The target is a RusA family crossover junction endodeoxyribonuclease from Bifidobacterium.

Target sequence: MNSIEFDVIGEPAPKGSYNAVTNRRTGKTAFIPNNKREMPWRQNVEHAATKAWHDRTGNPTMPRLDGPLTFNAVFYLTRPKTVKRALPTAKNDLDKIIRSTWDALTQSGLIADDGRIWQIGHASKRYADSQHKHGAHITIQWDRPQDHEKEQQP

Starting binder: SKEIKFKVFMIFYLALVSLHEEGQKLQKAPKTKKNEEALEEVYEAIDILKDARNEYQDKAEEIEEKEKQ

This is the structural model for those sequences.
């Protein structure tokens, strides 16, 4: 079976812009995100992806899956107290949540590059509830053996 | 050797897990200036360690490719 499936805990957050800030003492420039929620989300995705691979394989070396890849996700957003509608149709755009998630998957080393994703099978955002706390359920699928499996062959 | 590489990657993995757990504690802590600065420091440490792991993996793969030639 050519897939990996895992849950991410935490509030999904969109890709945000960065401000350039120069340290006057050192002269070095740092990039500070405008959306302070993005970095916690990306770290939670990176951690979950790393843990899922290690749990499945016992291998602490990330596979850098080079595809072709299919991405699937359901994101669970916290319902604001005043919102009664069934589906989250207000702010945080689904595509921007996917963008930050793909960046984190790449940085974790689970996938080699987001350009290797040729298909989104399904992607949706929903409100979290008692059965699905805020977070995401992510599945990555591939059709052919990856380089990590080649290293196990004679 | 492959045994040494496995041990090095295990050290990276365990260190990153530990730092992530510290970050999660800080995310739940009261949002004081002290705690927010501590959280940013943890994220910086994670980025540094992750970059080192990725660089080590790149070098290990380059050496392996040359030995096959």
């Amino acid at each position: 079976m050519n897939s990996i499936e895992f849950d991410v805990i935490g509030e999904p957050a969109p890709k945000g812009s960065y401000n350039a800030v120069t340290n006057r003492r050192t002269g070095k420039t740092a990039f500070i995100p405008n959306n302070k929620r993005e970095m916690p989300w990306r770290q939670n995705v990176e951690h979950a992806a790393t843990k899922a691979w290690h749990d499945r394989t016992g291998n602490p070396t990330m596979p850098r899956l080079d595809g072709p890849l299919t991405f699937n996700a359901v994101f669970y957003l916290t319902r604001p107290k005043t919102v009664k509608r069934a589906l989250p149709t207000a702010k945080n755009d689904l595509d921007k949540i996917i963008r930050s998630t793909w960046d984190a998957l790449t940085q974790s080393g689970l996938i080699a590059d987001d350009g290797r994703i040729w298909q989104i099978g399904h992607a949706s955002k929903r409100y979290a509830d008692s059965q699905h706390k805020h977070g995401a359920h992510i599945t990555i699928q591939w059709d052919r053996p990856q380089d990590h499996e080649k290293e196990q062959q004679p | 050797s492959k045994e040494i590489k496995f041990k090095v990657f295990m050290i990276f993995y365990l260190a990153l897990v530990s730092l992530h757990e510290e970050g999660q504690k800080l995310q739940k802590a009261p949002k004081t200036k002290k705690n927010e600065e501590a959280l940013e420091e943890v994220y910086e440490a994670i980025d540094i360690l992750k970059d080192a792991r990725n660089e080590y993996q790149d070098k290990a793969e380059e050496i392996e490719e040359k030995e096959k030639q």

All structures and binding outcomes here come from computation, and none has been measured.

Predicted binding to the target under E61D is impaired relative to the starting binder, the initial baseline. Glu61, on the binder's second helix, forms a salt bridge with target Arg64, and Asp61 keeps it. The shorter side chain may reach less comfortably, but the contacts do not explain the loss.

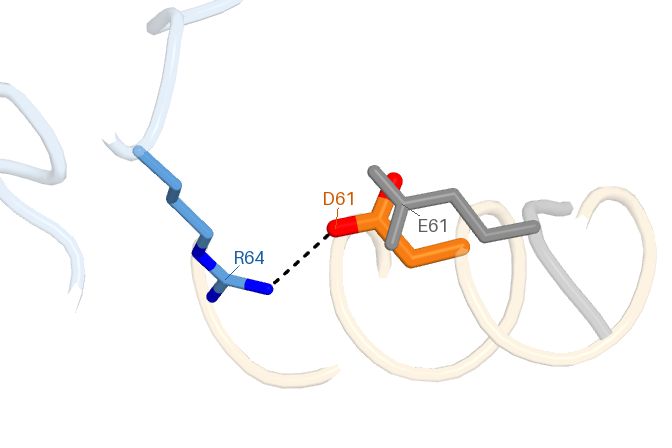
E61D beside target Arg64, with the old side chain gray, the new one orange and the target blue. Throughout, dashed lines are the polar contacts of just the one model drawn; the text counts only contacts that most of the models share.

The F6L mutant will presumably bind on par with the baseline, which stays unchanged. On the binder's first helix, Phe6 rests against target Pro60, whereas Leu6 only grazes that loop. Binder Gln57 also leaves target Thr61. An aromatic ring seems dispensable here.

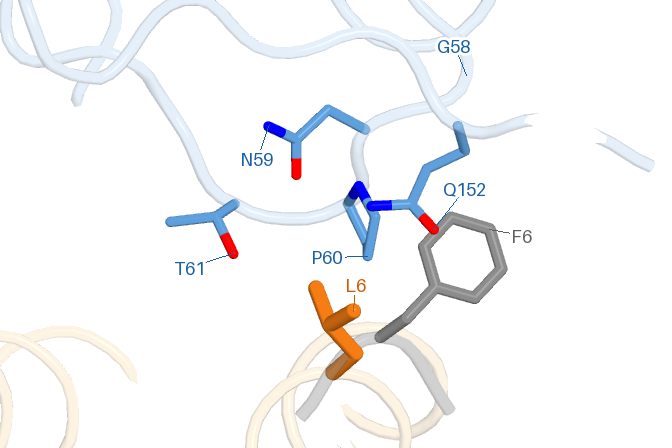
F6L near target Asn59, Pro60 and Thr61.

Here Y13A, Q27I and Q57T sharply lower predicted binding, and the mutant cannot be placed reliably. The edits remove a ring lying against target Thr50 and His54, an amide touching target Pro40, and a hydrogen bond to the backbone of target Met62. Any of these could be responsible.

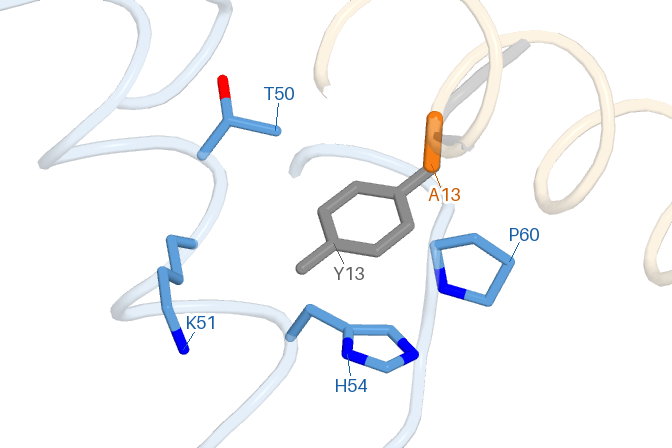
Y13A overlaid on the baseline pose, with target Thr50, His54 and Pro60.

The modelled grip of the Q24D, Y43L and R53Y mutant loosens greatly, leaving no dependable pose. In the baseline, binder Gln24 only brushes target Asn44, but Tyr43 covers target Met39 and Gln43, and Arg53 hydrogen bonds to the backbone of target Ser108. Those two second-helix contacts are plausibly the costlier losses.

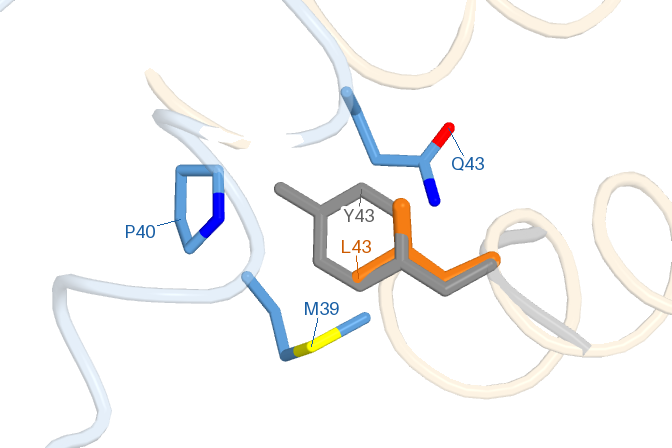
Y43L overlaid on the baseline pose, with target Met39, Pro40 and Gln43.

With Y13E, Q57V and E64M in place, the target is predicted to be engaged far worse than by the baseline. No clear pose emerges. Binder Glu64 has no steady partner, so suspicion falls on trading Tyr13's ring for a charge, or on valine's inability to make Gln57's side-chain hydrogen bond.

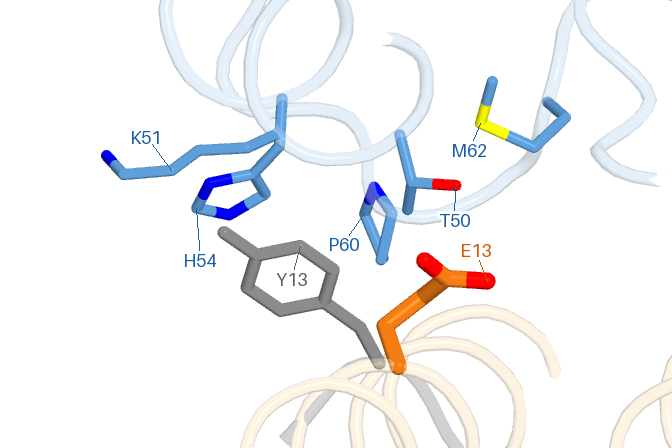
Y13E overlaid on the baseline pose, with target Thr50, His54 and Pro60.

The computed effect of N54W, Q57Y and E61D on binding is neutral, and they are not kept. Binder Trp54 lies against target Arg64 in place of a backbone hydrogen bond, Tyr57 retains only target Thr61, and both salt bridges to Arg64 disappear. New contacts may compensate: binder Tyr13 reaches target Pro60, and binder Gln27 hydrogen bonds to target Asn44.

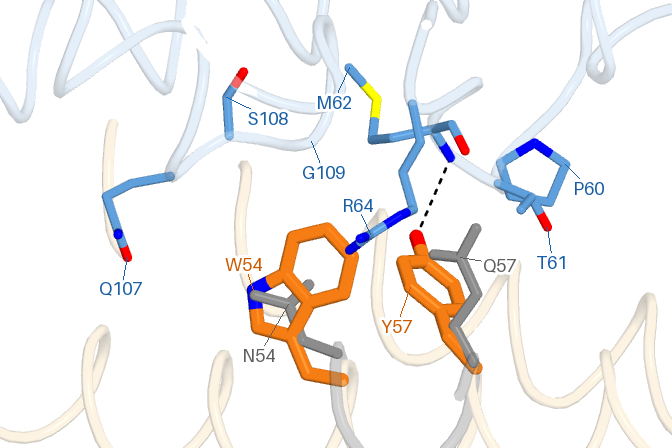
Q57Y and N54W near target Thr61, Met62 and Arg64.

Predicted binding under F9Y, Q24R and I46V is severely impaired, with no trustworthy placement. The edits add a hydroxyl to a ring pressed against target Pro60 and Thr61, put a long cation near target Asn44, and shorten a side chain touching target Gln43. Crowding at the loop is one possible cause.

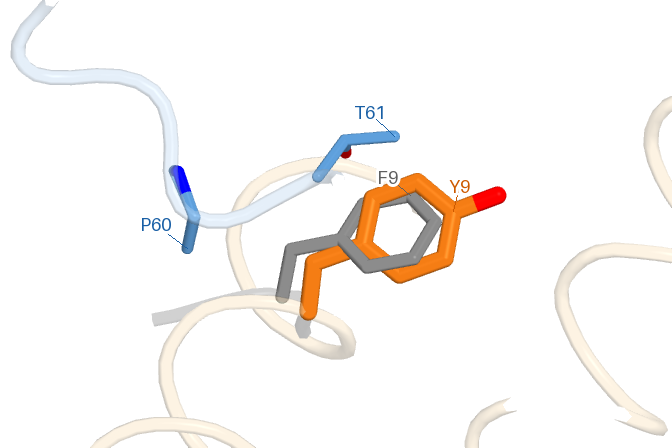
F9Y beside target Pro60 and Thr61.

The F9A mutant is expected to bind much more strongly than the baseline, and replaces it. Binder Ala9 still touches target Pro60 but gives up Thr61. Binder Tyr13 gains target Pro60 and Gln27 hydrogen bonds to target Asn44, while Asn54 loses its backbone bond to target Arg64. Removing the bulky ring probably lets the helix settle better against the loop.

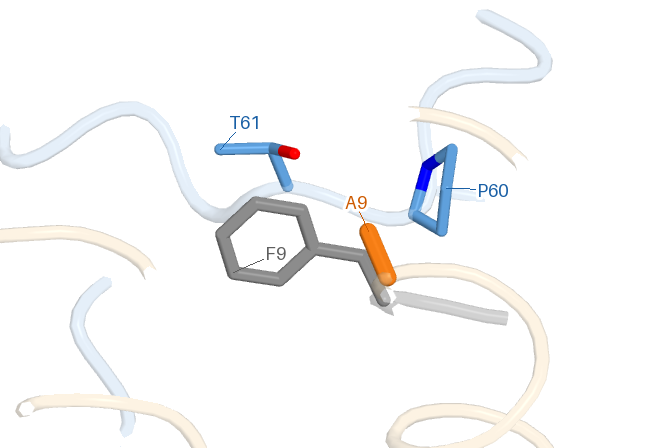
F9A beside target Pro60 and Thr61.

Here M10E, V17N and Q27K lower predicted binding steeply, and no reliable pose remains. Binder Met10 offers a nonpolar surface to target His54 and Pro60, as Val17 does to target His47, and polar replacements likely suit these rings poorly. Lysine may also disrupt binder Gln27's bond to target Asn44.

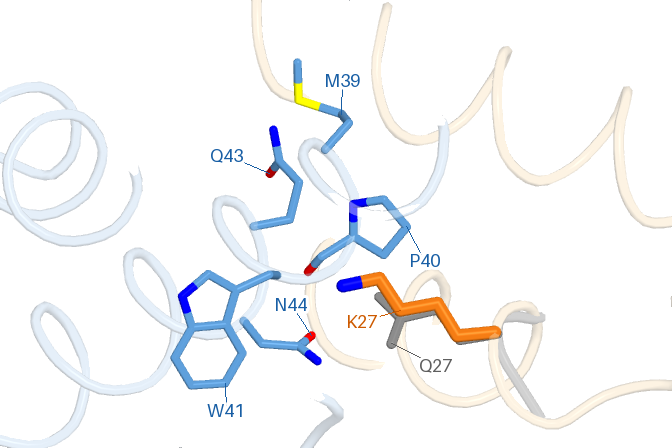
Q27K overlaid on the baseline pose, with target Pro40 and Asn44.

The predicted grip of the L14K, H20W and Q57R mutant tightens, making it the baseline. Binder Trp20 keeps histidine's contacts with target Gln43 and His47, hydrogen bonds to Gln43, and extends over target Glu46 and Thr50. Binder Arg57 preserves glutamine's contacts despite the like charge of target Arg64, and position 14 has no steady partner. Binder Gln24 gains target Ile9 and His47, while binder Val17 and Arg53 lose their holds. The broad indole is a plausible source of the gain, though it is not tested alone.

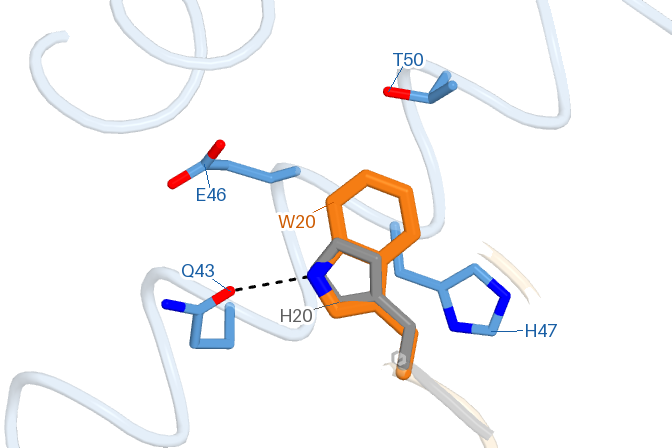
H20W among target Gln43, Glu46, His47 and Thr50.

With F6M, V17A and I46M in place, modelled engagement is far worse than the baseline's. Binder Met6 touches target Asn59 and Pro60, Met46 still meets target Gln43, and Ala17 has no steady contact. Binder Trp20, however, abandons target Gln43 and Glu46 for Ile9 and Asn44. Changing the side chains around the indole may have displaced it.

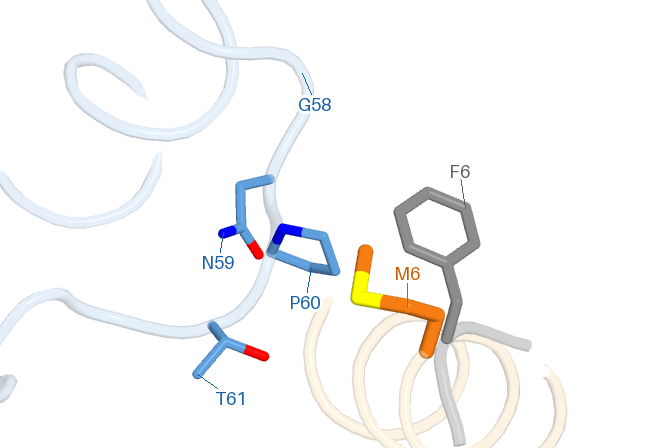
F6M near target Asn59, Pro60 and Thr61.

The predicted effect of Q27K, Y43E and R53K is strongly negative, leaving the pose uncertain. Binder Arg53 hardly contacts the target in this baseline, whereas Gln27 and Tyr43 both meet target Pro40. Charged replacements probably fit that uncharged patch badly.

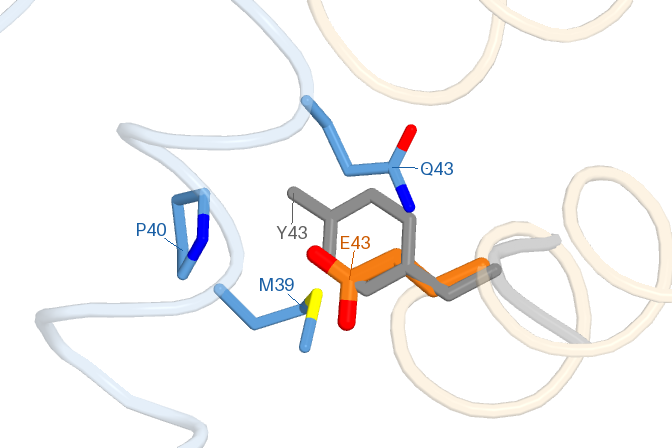
Y43E overlaid on the baseline pose, with target Met39, Pro40 and Gln43.

Computed binding under I4E, F6M and Q24L is improved, and all three edits join the baseline. Binder position 4 has no steady partner, Met6 keeps target Pro60, and Leu24 gives up glutamine's hydrogen bond to target His47, only skimming the surface. Binder Lys50 and Arg53 gain hydrogen bonds to the target backbone at Gln107 and Pro60, respectively. These may outweigh binder Tyr13's lost bond to target His54 and Trp20's reduced packing, but no single edit can be credited.

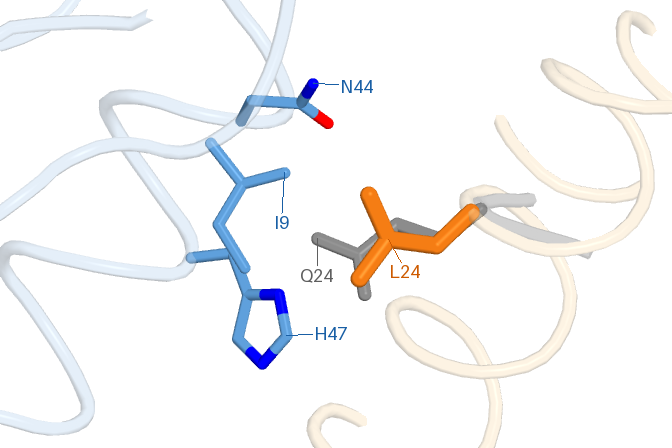
Q24L near target Ile9, Asn44 and His47.

The A9T, L39Y and R57E mutant is expected to bind more weakly than the baseline. Binder Thr9 keeps target Pro60, and Tyr39 takes over target Pro40 from Tyr43. Glutamate might seem a better neighbour for target Arg64, yet binder Glu57 forms no salt bridge and loses arginine's packing. Binder Lys50 and Arg53 also lose their bonds to the target backbone, which may contribute.

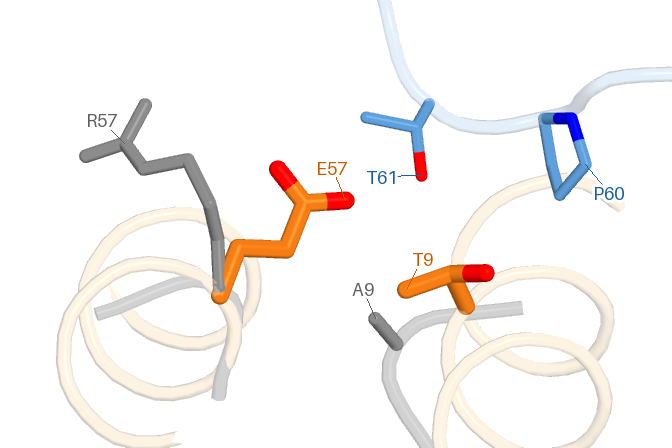
R57E and A9T near target Pro60 and Thr61, with the old binder overlaid on the new pose.

Here K2H, Q27N and Y43L greatly lower predicted binding, with no convincing pose. Binder Lys2 has no steady partner, so the likelier causes are a shorter amide falling short of target Asn44 and the loss of the ring spanning target Met39, Pro40 and Gln43.

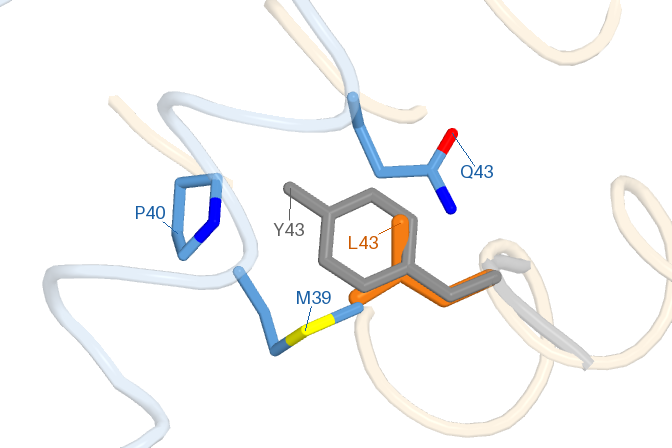
Y43L overlaid on the baseline pose, with target Met39, Pro40 and Gln43.

The computed grip of the W20T, E61Y and E64N mutant loosens drastically, and its placement is unresolved. Threonine cannot cover the target helix as binder Trp20 does, and tyrosine cannot replace Glu61's salt bridge to target Arg64. Either loss could matter, while binder Glu64 has no steady contact to lose.

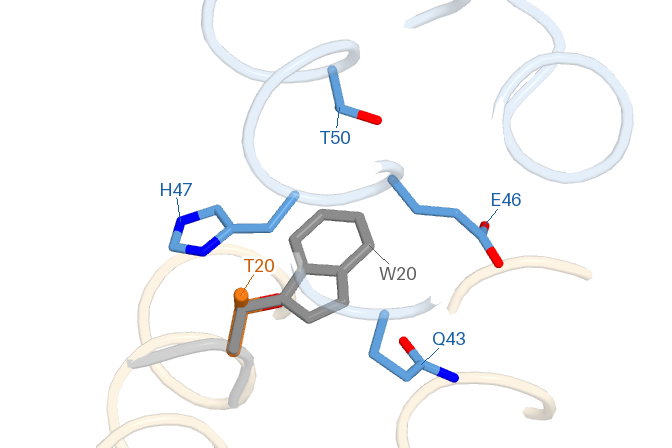
W20T overlaid on the baseline pose, with target Gln43, Glu46, His47 and Thr50.

With L24S, E61A and E64I in place, predicted engagement is worse than the baseline's. Binder Ser24 just brushes target His47, and Ile64 finds no partner. Binder Asp58 takes over the salt bridge to target Arg64 from position 61, but apparently cannot offset the other losses: binder Glu36's bridge to target Lys36, and the bonds from binder Lys50 and Arg53 to the target backbone.

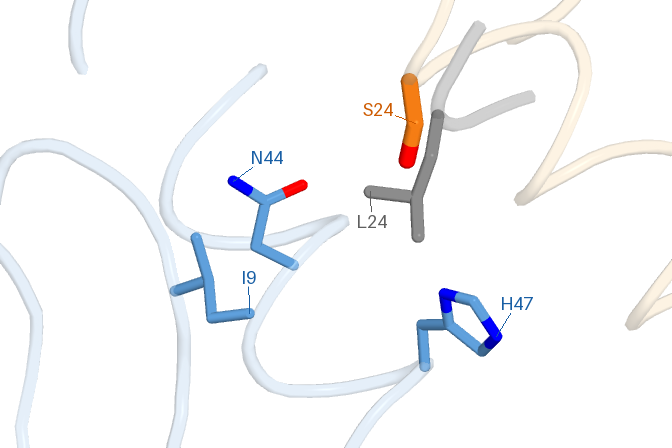
L24S near target Ile9, Asn44 and His47.

The modelled effect of M6F, W20H and R57Q, which restore starting residues, is negative. Binder Phe6 keeps target Pro60, and Gln57 regains its bond to the backbone of target Met62. Binder His20, though, no longer reaches target Glu46 or Thr50, and binder Met10, Glu36 and Lys50 lose contacts as other polar contacts appear. This fits a preference for tryptophan without isolating it.

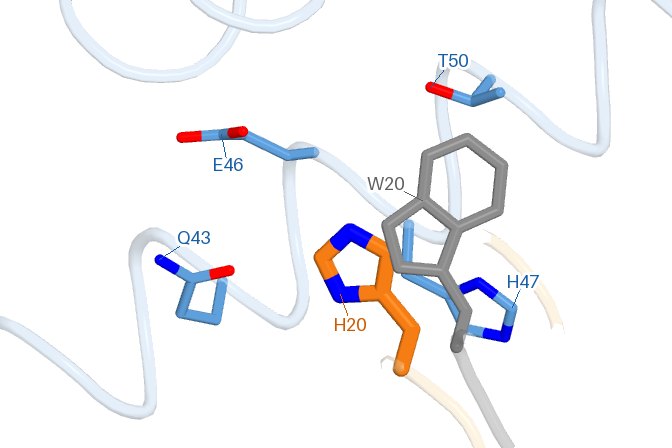
W20H among target Gln43, Glu46, His47 and Thr50.

The best design carries I4E, F6M, F9A, L14K, H20W, Q24L and Q57R. It is predicted to bind far better than the start, through a confidently modelled interface.

Final binder: SKEEKMKVAMIFYKALVSLWEEGLKLQKAPKTKKNEEALEEVYEAIDILKDARNEYRDKAEEIEEKEKQ

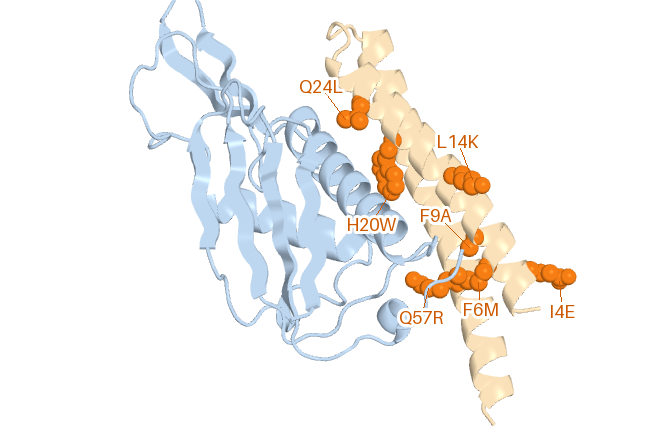
The final complex, with the target pale blue, the binder pale orange and side chains changed from the start as orange spheres.

The predictions favor a binder that surrounds target Pro60 without crowding it. The clearest lesson is a small side chain at binder position 9, where alanine alone far outperforms phenylalanine. Binder Met6, Met10 and Tyr13 supply the surrounding nonpolar surface. Along the target helix from Met39 to His54, the favored binder residues are broad aromatics at 13, 20 and 43, with Gln27 hydrogen bonding to target Asn44.

On the binder's second helix, the predictions favor long charged side chains: Glu36 for target Lys36, Lys50 for target Glu46, Arg53 and Arg57 against target Thr61, and glutamate rather than aspartate at 61 for target Arg64. They disfavor bulk at binder position 9, shrinking or charging the interface aromatics, and replacing Gln27. The last two warnings rest on mutants with several edits, so each position's share remains uncertain.